# An antibody Fv against a tRNA intron endonuclease domain protein

The starting design is an antibody Fv that sits across a helical face of its target, with the heavy chain also reaching the neighbouring strands and loops. The target is a tRNA intron endonuclease catalytic domain-containing protein from Sulfolobaceae. All structures and binding outcomes here are computed predictions, not measurements.

Target: MAENNDIDKFIVINDLKQRGKKGRISGKYIYLESGNRKYIIKTINENNKVNIREIEDFVSFSSKIDKESVIAIVDKYGDVSYYFLSEIKLNKKGE

Starting design: VH: EVQLVESGGGLVQPGGSLRLSCAASGYTFTDYFIHWVRQAPGKGLEWIGGIFPEFGNKIFSPKFKGRFTISADTSKNTAYLQMNSLRAEDTAVYYCARDNYSLAFDYWGQGTLVTVSS VL: DIQMTQSPSSLSASVGDRVTITCRASSSDVNGLLHWYQQKPGKAPKLLIYSVDTLQSGVPSRFSGSRSGTDFTLTISSLQPEDFATYYCQQSDRLYTFGQGTKVEIK

The predicted pose of the binder on its target:
Amino acid sequence: MAENNDIDKFIVINDLKQRGKKGRISGKYIYLESGNRKYIIKTINENNKVNIREIEDFVSFSSKIDKESVIAIVDKYGDVSYYFLSEIKLNKKGE
Amino acid sequence: EVQLVESGGGLVQPGGSLRLSCAASGYTFTDYFIHWVRQAPGKGLEWIGGIFPEFGNKIFSPKFKGRFTISADTSKNTAYLQMNSLRAEDTAVYYCARDNYSLAFDYWGQGTLVTVSS
Amino acid sequence: DIQMTQSPSSLSASVGDRVTITCRASSSDVNGLLHWYQQKPGKAPKLLIYSVDTLQSGVPSRFSGSRSGTDFTLTISSLQPEDFATYYCQQSDRLYTFGQGTKVEIK
């Protein structure tokens, strides 16, 4: 039930901590500042189906608060993989 | 159990100012955008702007930028709409609404009437 | 700016009728964050459907939503007495924009 999502967020928080990062759970998402960048993290359990709409909702929400979008996938062993969905401009400014 | 209660509406003269309040309860205030939406008598719904209380991010309809400002007090679970330089066309019922994580307004207050008349 | 144009502006219908309301986006930038609200006189709007076709909790299954390109449709499969109200669409892909509303009246 809903407690499954809460457990996955705690797994991600612990994984971030082991990587020297301090995430904060707030509502549906995890928020993280690392370096000069600010991230919002959506947690997905590998065993769950994910509707593309959910990803679109997430990206739209994150853009309204100026955070970079990250997907954290929690596998059956509790390992976490991170995928950055934010639009990173790789434009060459000549500098 | 989620409740939003607007207050602060009333009669004001053209050119005046008024501050509306939206008191939230039944949920974690800092976890959701709060928006202001108005409806002139006999007219449709018009989005004004919103705020994400946790970080203070604000988004505004271009129509209202400059005359209206939005703020939130996380210690009081209250959002505010400050309206300046009011005109007759600002006469409306003003609602606050909570934005769900799919960017839809899932809970609304009952509204507060603002009448701008000389 | 994104404009949402609803049609019709009003309609008259009988209990049991199938009712369709269309909302057209001015731009293809509206990409699925399209929501529907019901409003009765003197009351705040109530969310019916969000993200095109997802029913809000507690909303009867006779309400459904669909999309074809930039046209979004709210359907009431069998109109009930409590469904006489004004309906609004709203997009949130680019800021937040409401349609002008469609009033459903008793015939």

Residues are numbered sequentially along each chain, and binder residues are labelled heavy or light. Heavy F33, F52, Y101 and L103 gather around target F61, with heavy F33 and F52 also covering target I65. To one side, heavy D31 hydrogen-bonds to target S26 and the backbone of G27, and heavy E54 forms a salt bridge with target R24. The light chain meets target R53 and K64.

Each mutant is made from, and compared with, the reference: the best design so far.

## The side chains around target F61 and K64

The first mutant carries light Y96T, in CDR-L3, where the tyrosine lies against target K64. The change is predicted to be harmful. The mutant cannot be placed reliably on the target, so its contacts are unknown, but threonine is probably too short to reach the lysine.

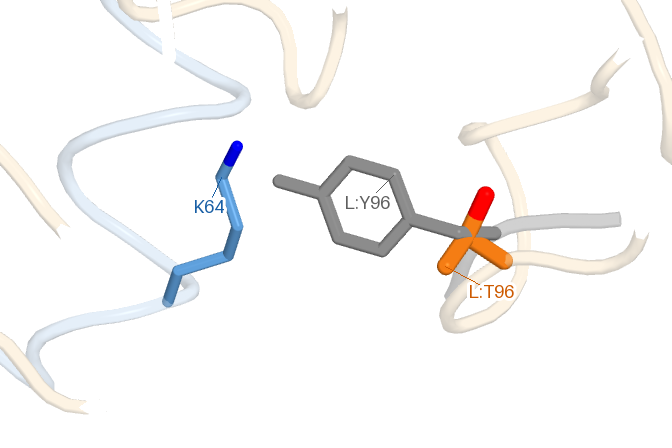
Light Y96T near target K64, with the old side chain gray, the new one orange and target residues blue. Each close-up shows one of several predicted models, with close polar atoms joined by dashes; the text follows the consensus of the predictions, so the two can differ.

Heavy Y101, in CDR-H3, rests against target K28, Y29 and F61. Changing it to lysine, Y101K, is predicted to destabilize the complex severely. No dependable binding geometry emerges. Lysine gives up a flat ring and may bring its positive charge close to target K28.

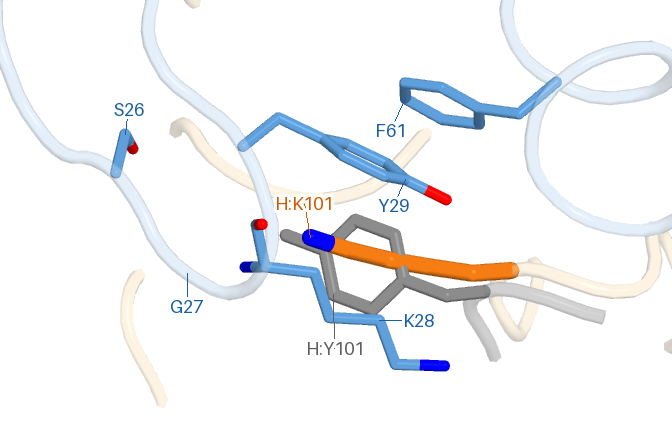
Heavy Y101K with target S26, G27, K28, Y29 and F61.

Heavy F52W enlarges a CDR-H2 ring that touches target F61 and I65. This change is predicted to be very harmful. The mutant's position is uncertain, though a plausible explanation is that the space suits phenylalanine and cannot take tryptophan's double ring.

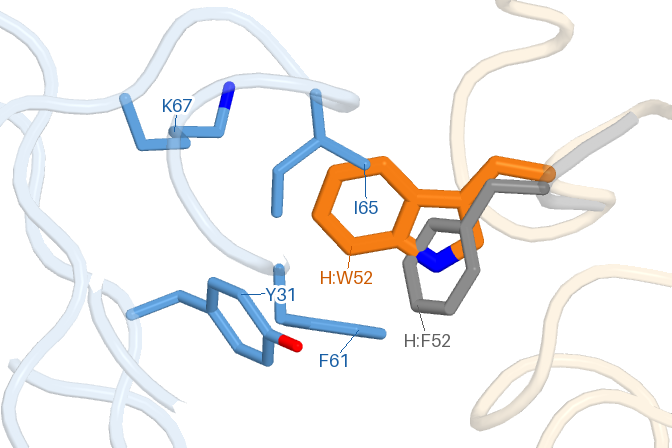
Heavy F52W, overlaid on the reference's pose, with target Y31, F61, I65 and K67.

Heavy Y101L offers a nonpolar, branched side chain in place of the ring against target K28, Y29 and F61. Leucine is predicted to be harmful, though less so than lysine. Its contacts are unresolved, but the comparison suggests that hydrophobic bulk replaces only part of what tyrosine supplies.

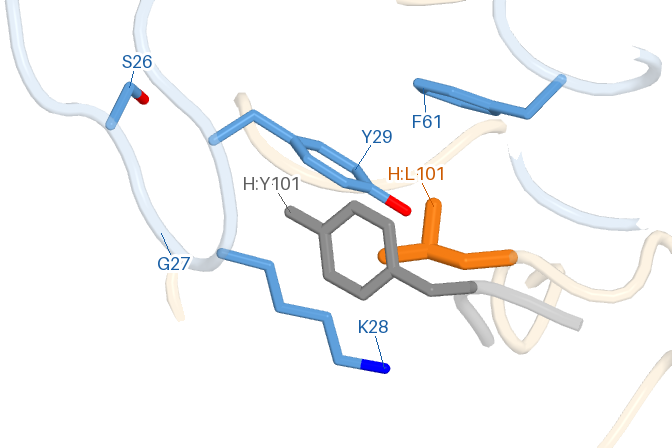
Heavy Y101L beside target S26 through Y29 and F61.

Next door, heavy S102 hydrogen-bonds to target D57. The change S102N is predicted to destabilize the complex, and it leaves the binding arrangement in doubt. Asparagine can also donate a hydrogen bond, so its greater size or different geometry is the likelier problem.

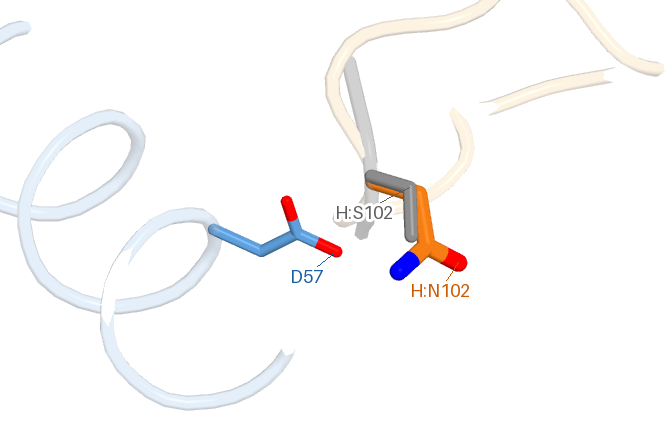
Heavy S102N, overlaid on the reference's pose, with target D57.

Heavy Y101G removes the side chain that meets target K28, Y29 and F61 altogether. The predicted harm is large, and the model settles on no clear placement. Glycine presumably leaves a gap and may loosen the loop. The starting design remains the reference.

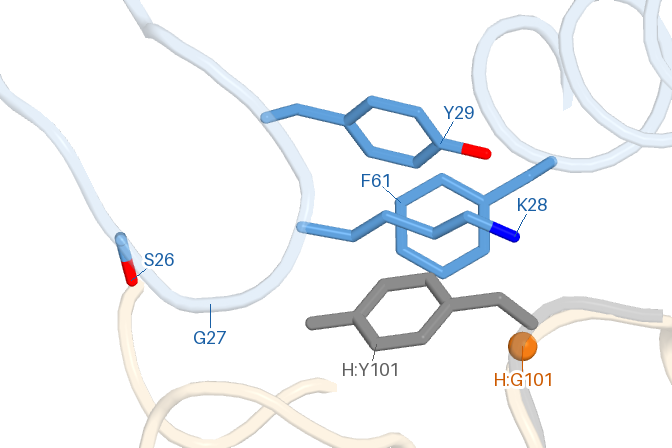
Heavy Y101G, overlaid on the reference's pose, with target S26 through Y29 and F61.

## The CDR-H2 side of the interface

Heavy I59 only grazes target K64. Changing it to its isomer leucine, I59L, is predicted to be helpful. Leucine lies against that lysine, and the backbone of light S92 gains a hydrogen bond to it too. Moving the branch one carbon outward apparently gives a better fit to the lysine's hydrocarbon stem. This mutant becomes the reference.

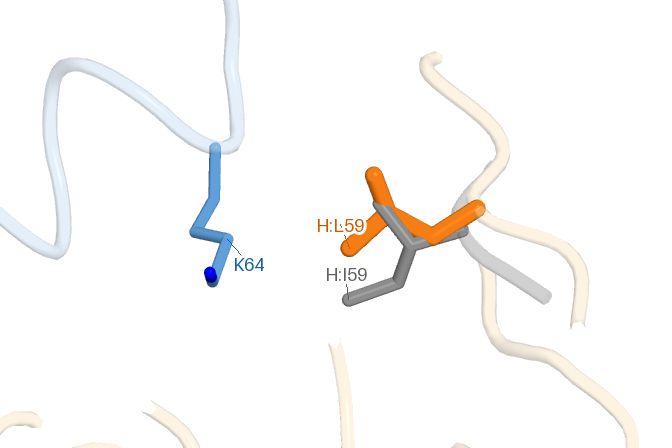
Heavy I59L next to target K64.

Heavy F55I replaces a ring that contacts target Y31 and K67. The change is predicted to destabilize the complex strongly. With no trustworthy structure for the mutant, the reason is an inference: isoleucine is hydrophobic but lacks the reach and flat face that suit these neighbours.

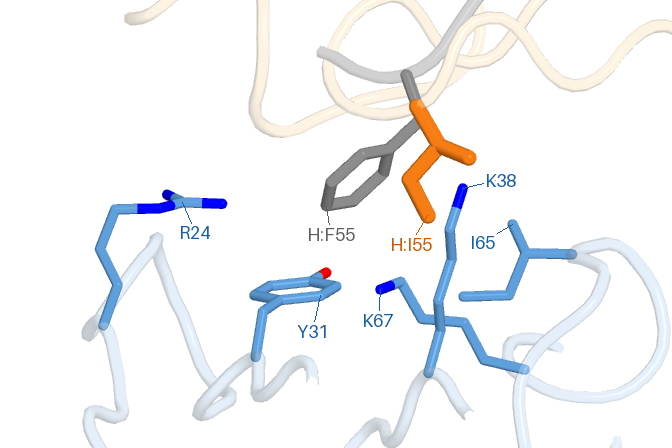
Heavy F55I with target R24, Y31, K38, I65 and K67.

## The light chain facing target R53

Light S51, in CDR-L2, touches target R53, and S51D puts a negative charge at this contact. Although the charges look complementary, the change is predicted to be very harmful. The mutant has no well-defined placement to explain why. Aspartate may be too large here, or may be repelled by nearby target D57.

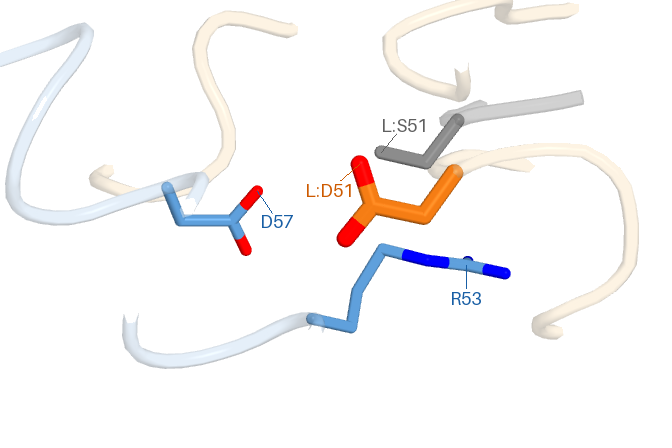
Light S51D with target R53 and D57.

Light G32, in CDR-L1, makes no consistent contact with the target. The change G32Y is predicted to stabilize the complex. The new residue lies against target R53 and E56 and makes a backbone hydrogen bond to the glutamate, which also gains a hydrogen bond from light N31. The ring probably fills unused space, and a tyrosine face suits arginine's flat guanidinium group. This mutant, carrying heavy I59L and light G32Y, is the new reference.

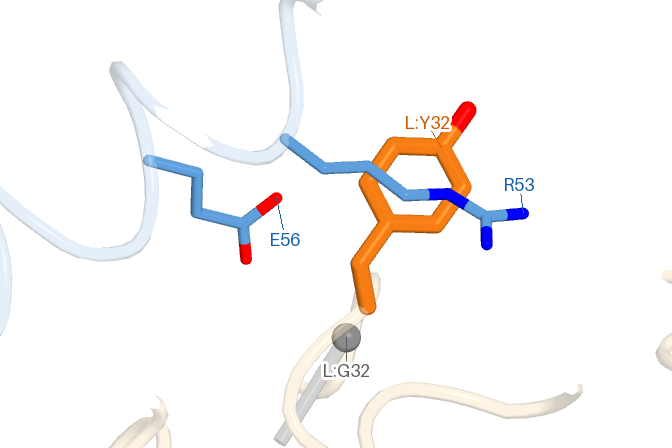
Light G32Y with target R53 and E56.

## Heavy-chain contacts near target K28 and I65

Heavy Y101R puts arginine in place of the tyrosine against target K28, Y29 and F61. It is predicted to be severely harmful. Arginine still touches target K28, bringing like charges together, but no longer meets the two aromatic residues. Heavy D31 also loses its hold on target G27, and light N31 its hydrogen bond to target E56. Taken together, the lysine, leucine, glycine and arginine mutants suggest that this site favors a large, uncharged ring.

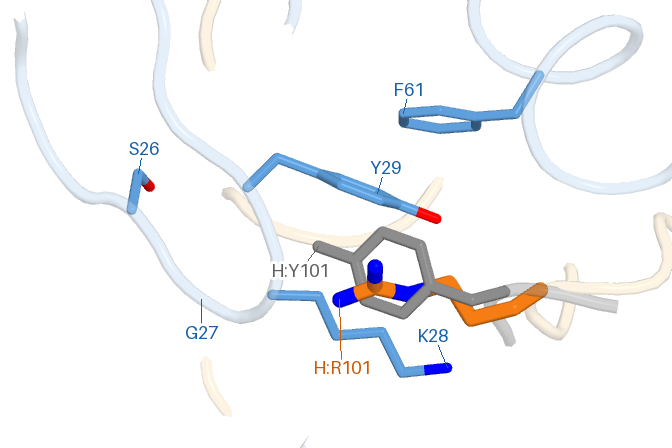
Heavy Y101R among target S26, G27, K28, Y29 and F61.

Heavy N57, in CDR-H2, touches target I65 and hydrogen-bonds to its backbone. Shortening it with N57S is predicted to be harmless, with no clear gain. Serine keeps the contact but loses the hydrogen bond, which therefore seems to contribute little. The reference keeps asparagine.

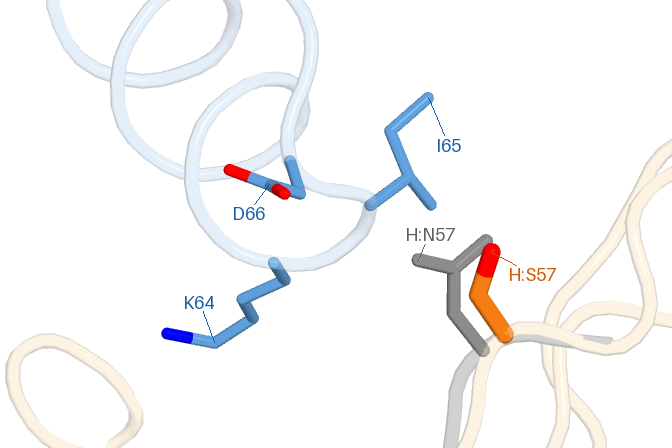
Heavy N57S with target K64, I65 and D66.

## The light chain around target R53 and E56

Light D53, in CDR-L2, forms a salt bridge with target R53. Removing its charge with D53N is predicted to leave the complex about as stable as before. Asparagine hydrogen-bonds to the same arginine, so a neutral polar partner seems sufficient. The reference is unchanged.

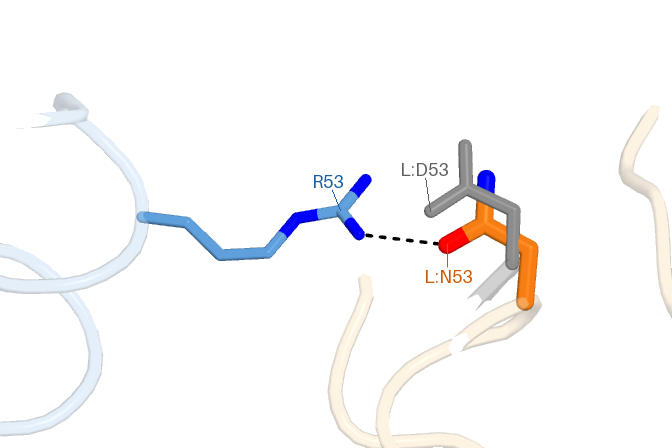
Light D53N next to target R53.

Light D93, in CDR-L3, sits close to target E56, another negative charge. Reversing the charge with D93K is predicted to be helpful. Lysine forms salt bridges with target E56 and E87, along with a backbone hydrogen bond to target K64.

The surroundings shift as well. Light L33 now touches target E56, while light R94 approaches the like charge of target K89. Heavy S102 loses its hydrogen bond to target D57, heavy L103 its contact with target K64, and light Y32 its close fit against target E56. Turning repulsion into attraction probably outweighs these costs, and the mutant becomes the reference.

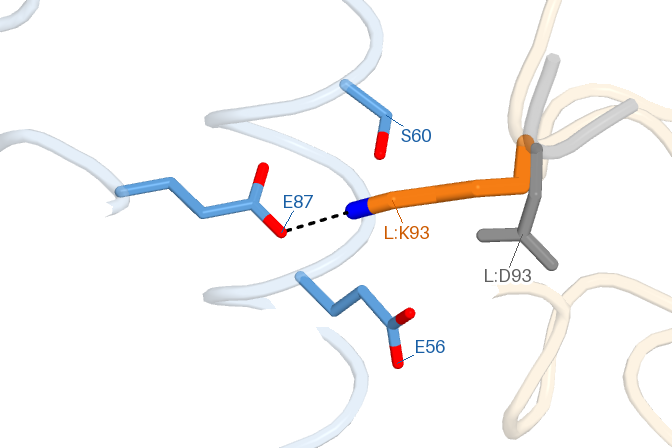
Light D93K with target E56, S60 and E87.

Light L33I alters the branching of the CDR-L1 side chain that rests against target E56. The change is predicted to be harmless but no better. Isoleucine makes the same contact, suggesting that either shape fits, and leucine is retained.

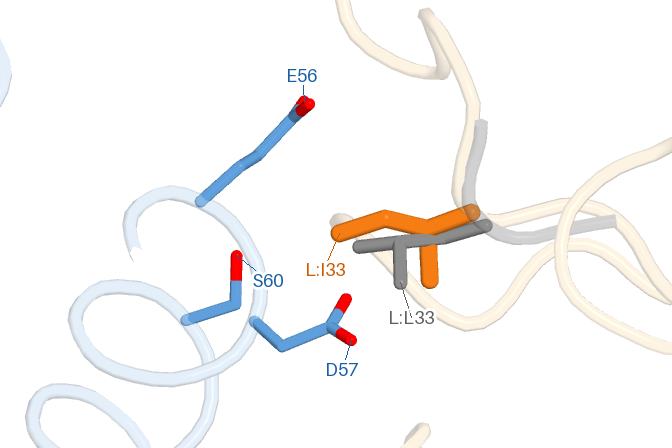
Light L33I with target E56, D57 and S60.

## The whole interface

The best design overall carries heavy I59L, light G32Y and light D93K. It is predicted to form a much more stable complex than the starting design, and its interface is modelled with confidence.

Final design: VH: EVQLVESGGGLVQPGGSLRLSCAASGYTFTDYFIHWVRQAPGKGLEWIGGIFPEFGNKLFSPKFKGRFTISADTSKNTAYLQMNSLRAEDTAVYYCARDNYSLAFDYWGQGTLVTVSS VL: DIQMTQSPSSLSASVGDRVTITCRASSSDVNYLLHWYQQKPGKAPKLLIYSVDTLQSGVPSRFSGSRSGTDFTLTISSLQPEDFATYYCQQSKRLYTFGQGTKVEIK

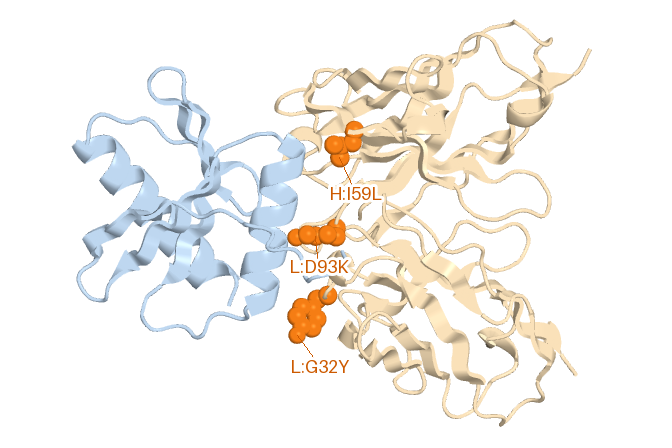
The final complex, with the target pale blue, the binder pale orange and the side chains that differ from the start as orange spheres.

The predictions favor keeping the aromatic core: heavy Y101 against target K28, Y29 and F61, heavy F52 against target F61 and I65, and heavy F55 against target Y31 and K67. Target K64 is best met by light Y96 and a leucine at heavy 59. Heavy D31, F33, E54 and L103 also keep contact with the target, but their importance is untested.

Around that core, the predictions favor a tyrosine at light 32 against target R53, and a lysine at light 93 for target E56 and E87. Heavy 57, light 33 and light 53 each tolerate the conservative change tried. They argue against trading interface rings for non-aromatic side chains, enlarging heavy F52 to tryptophan, or placing a positive charge at heavy 101. Small serines are preferred at heavy 102 and light 51, where even a nearby target arginine does not make aspartate a good fit.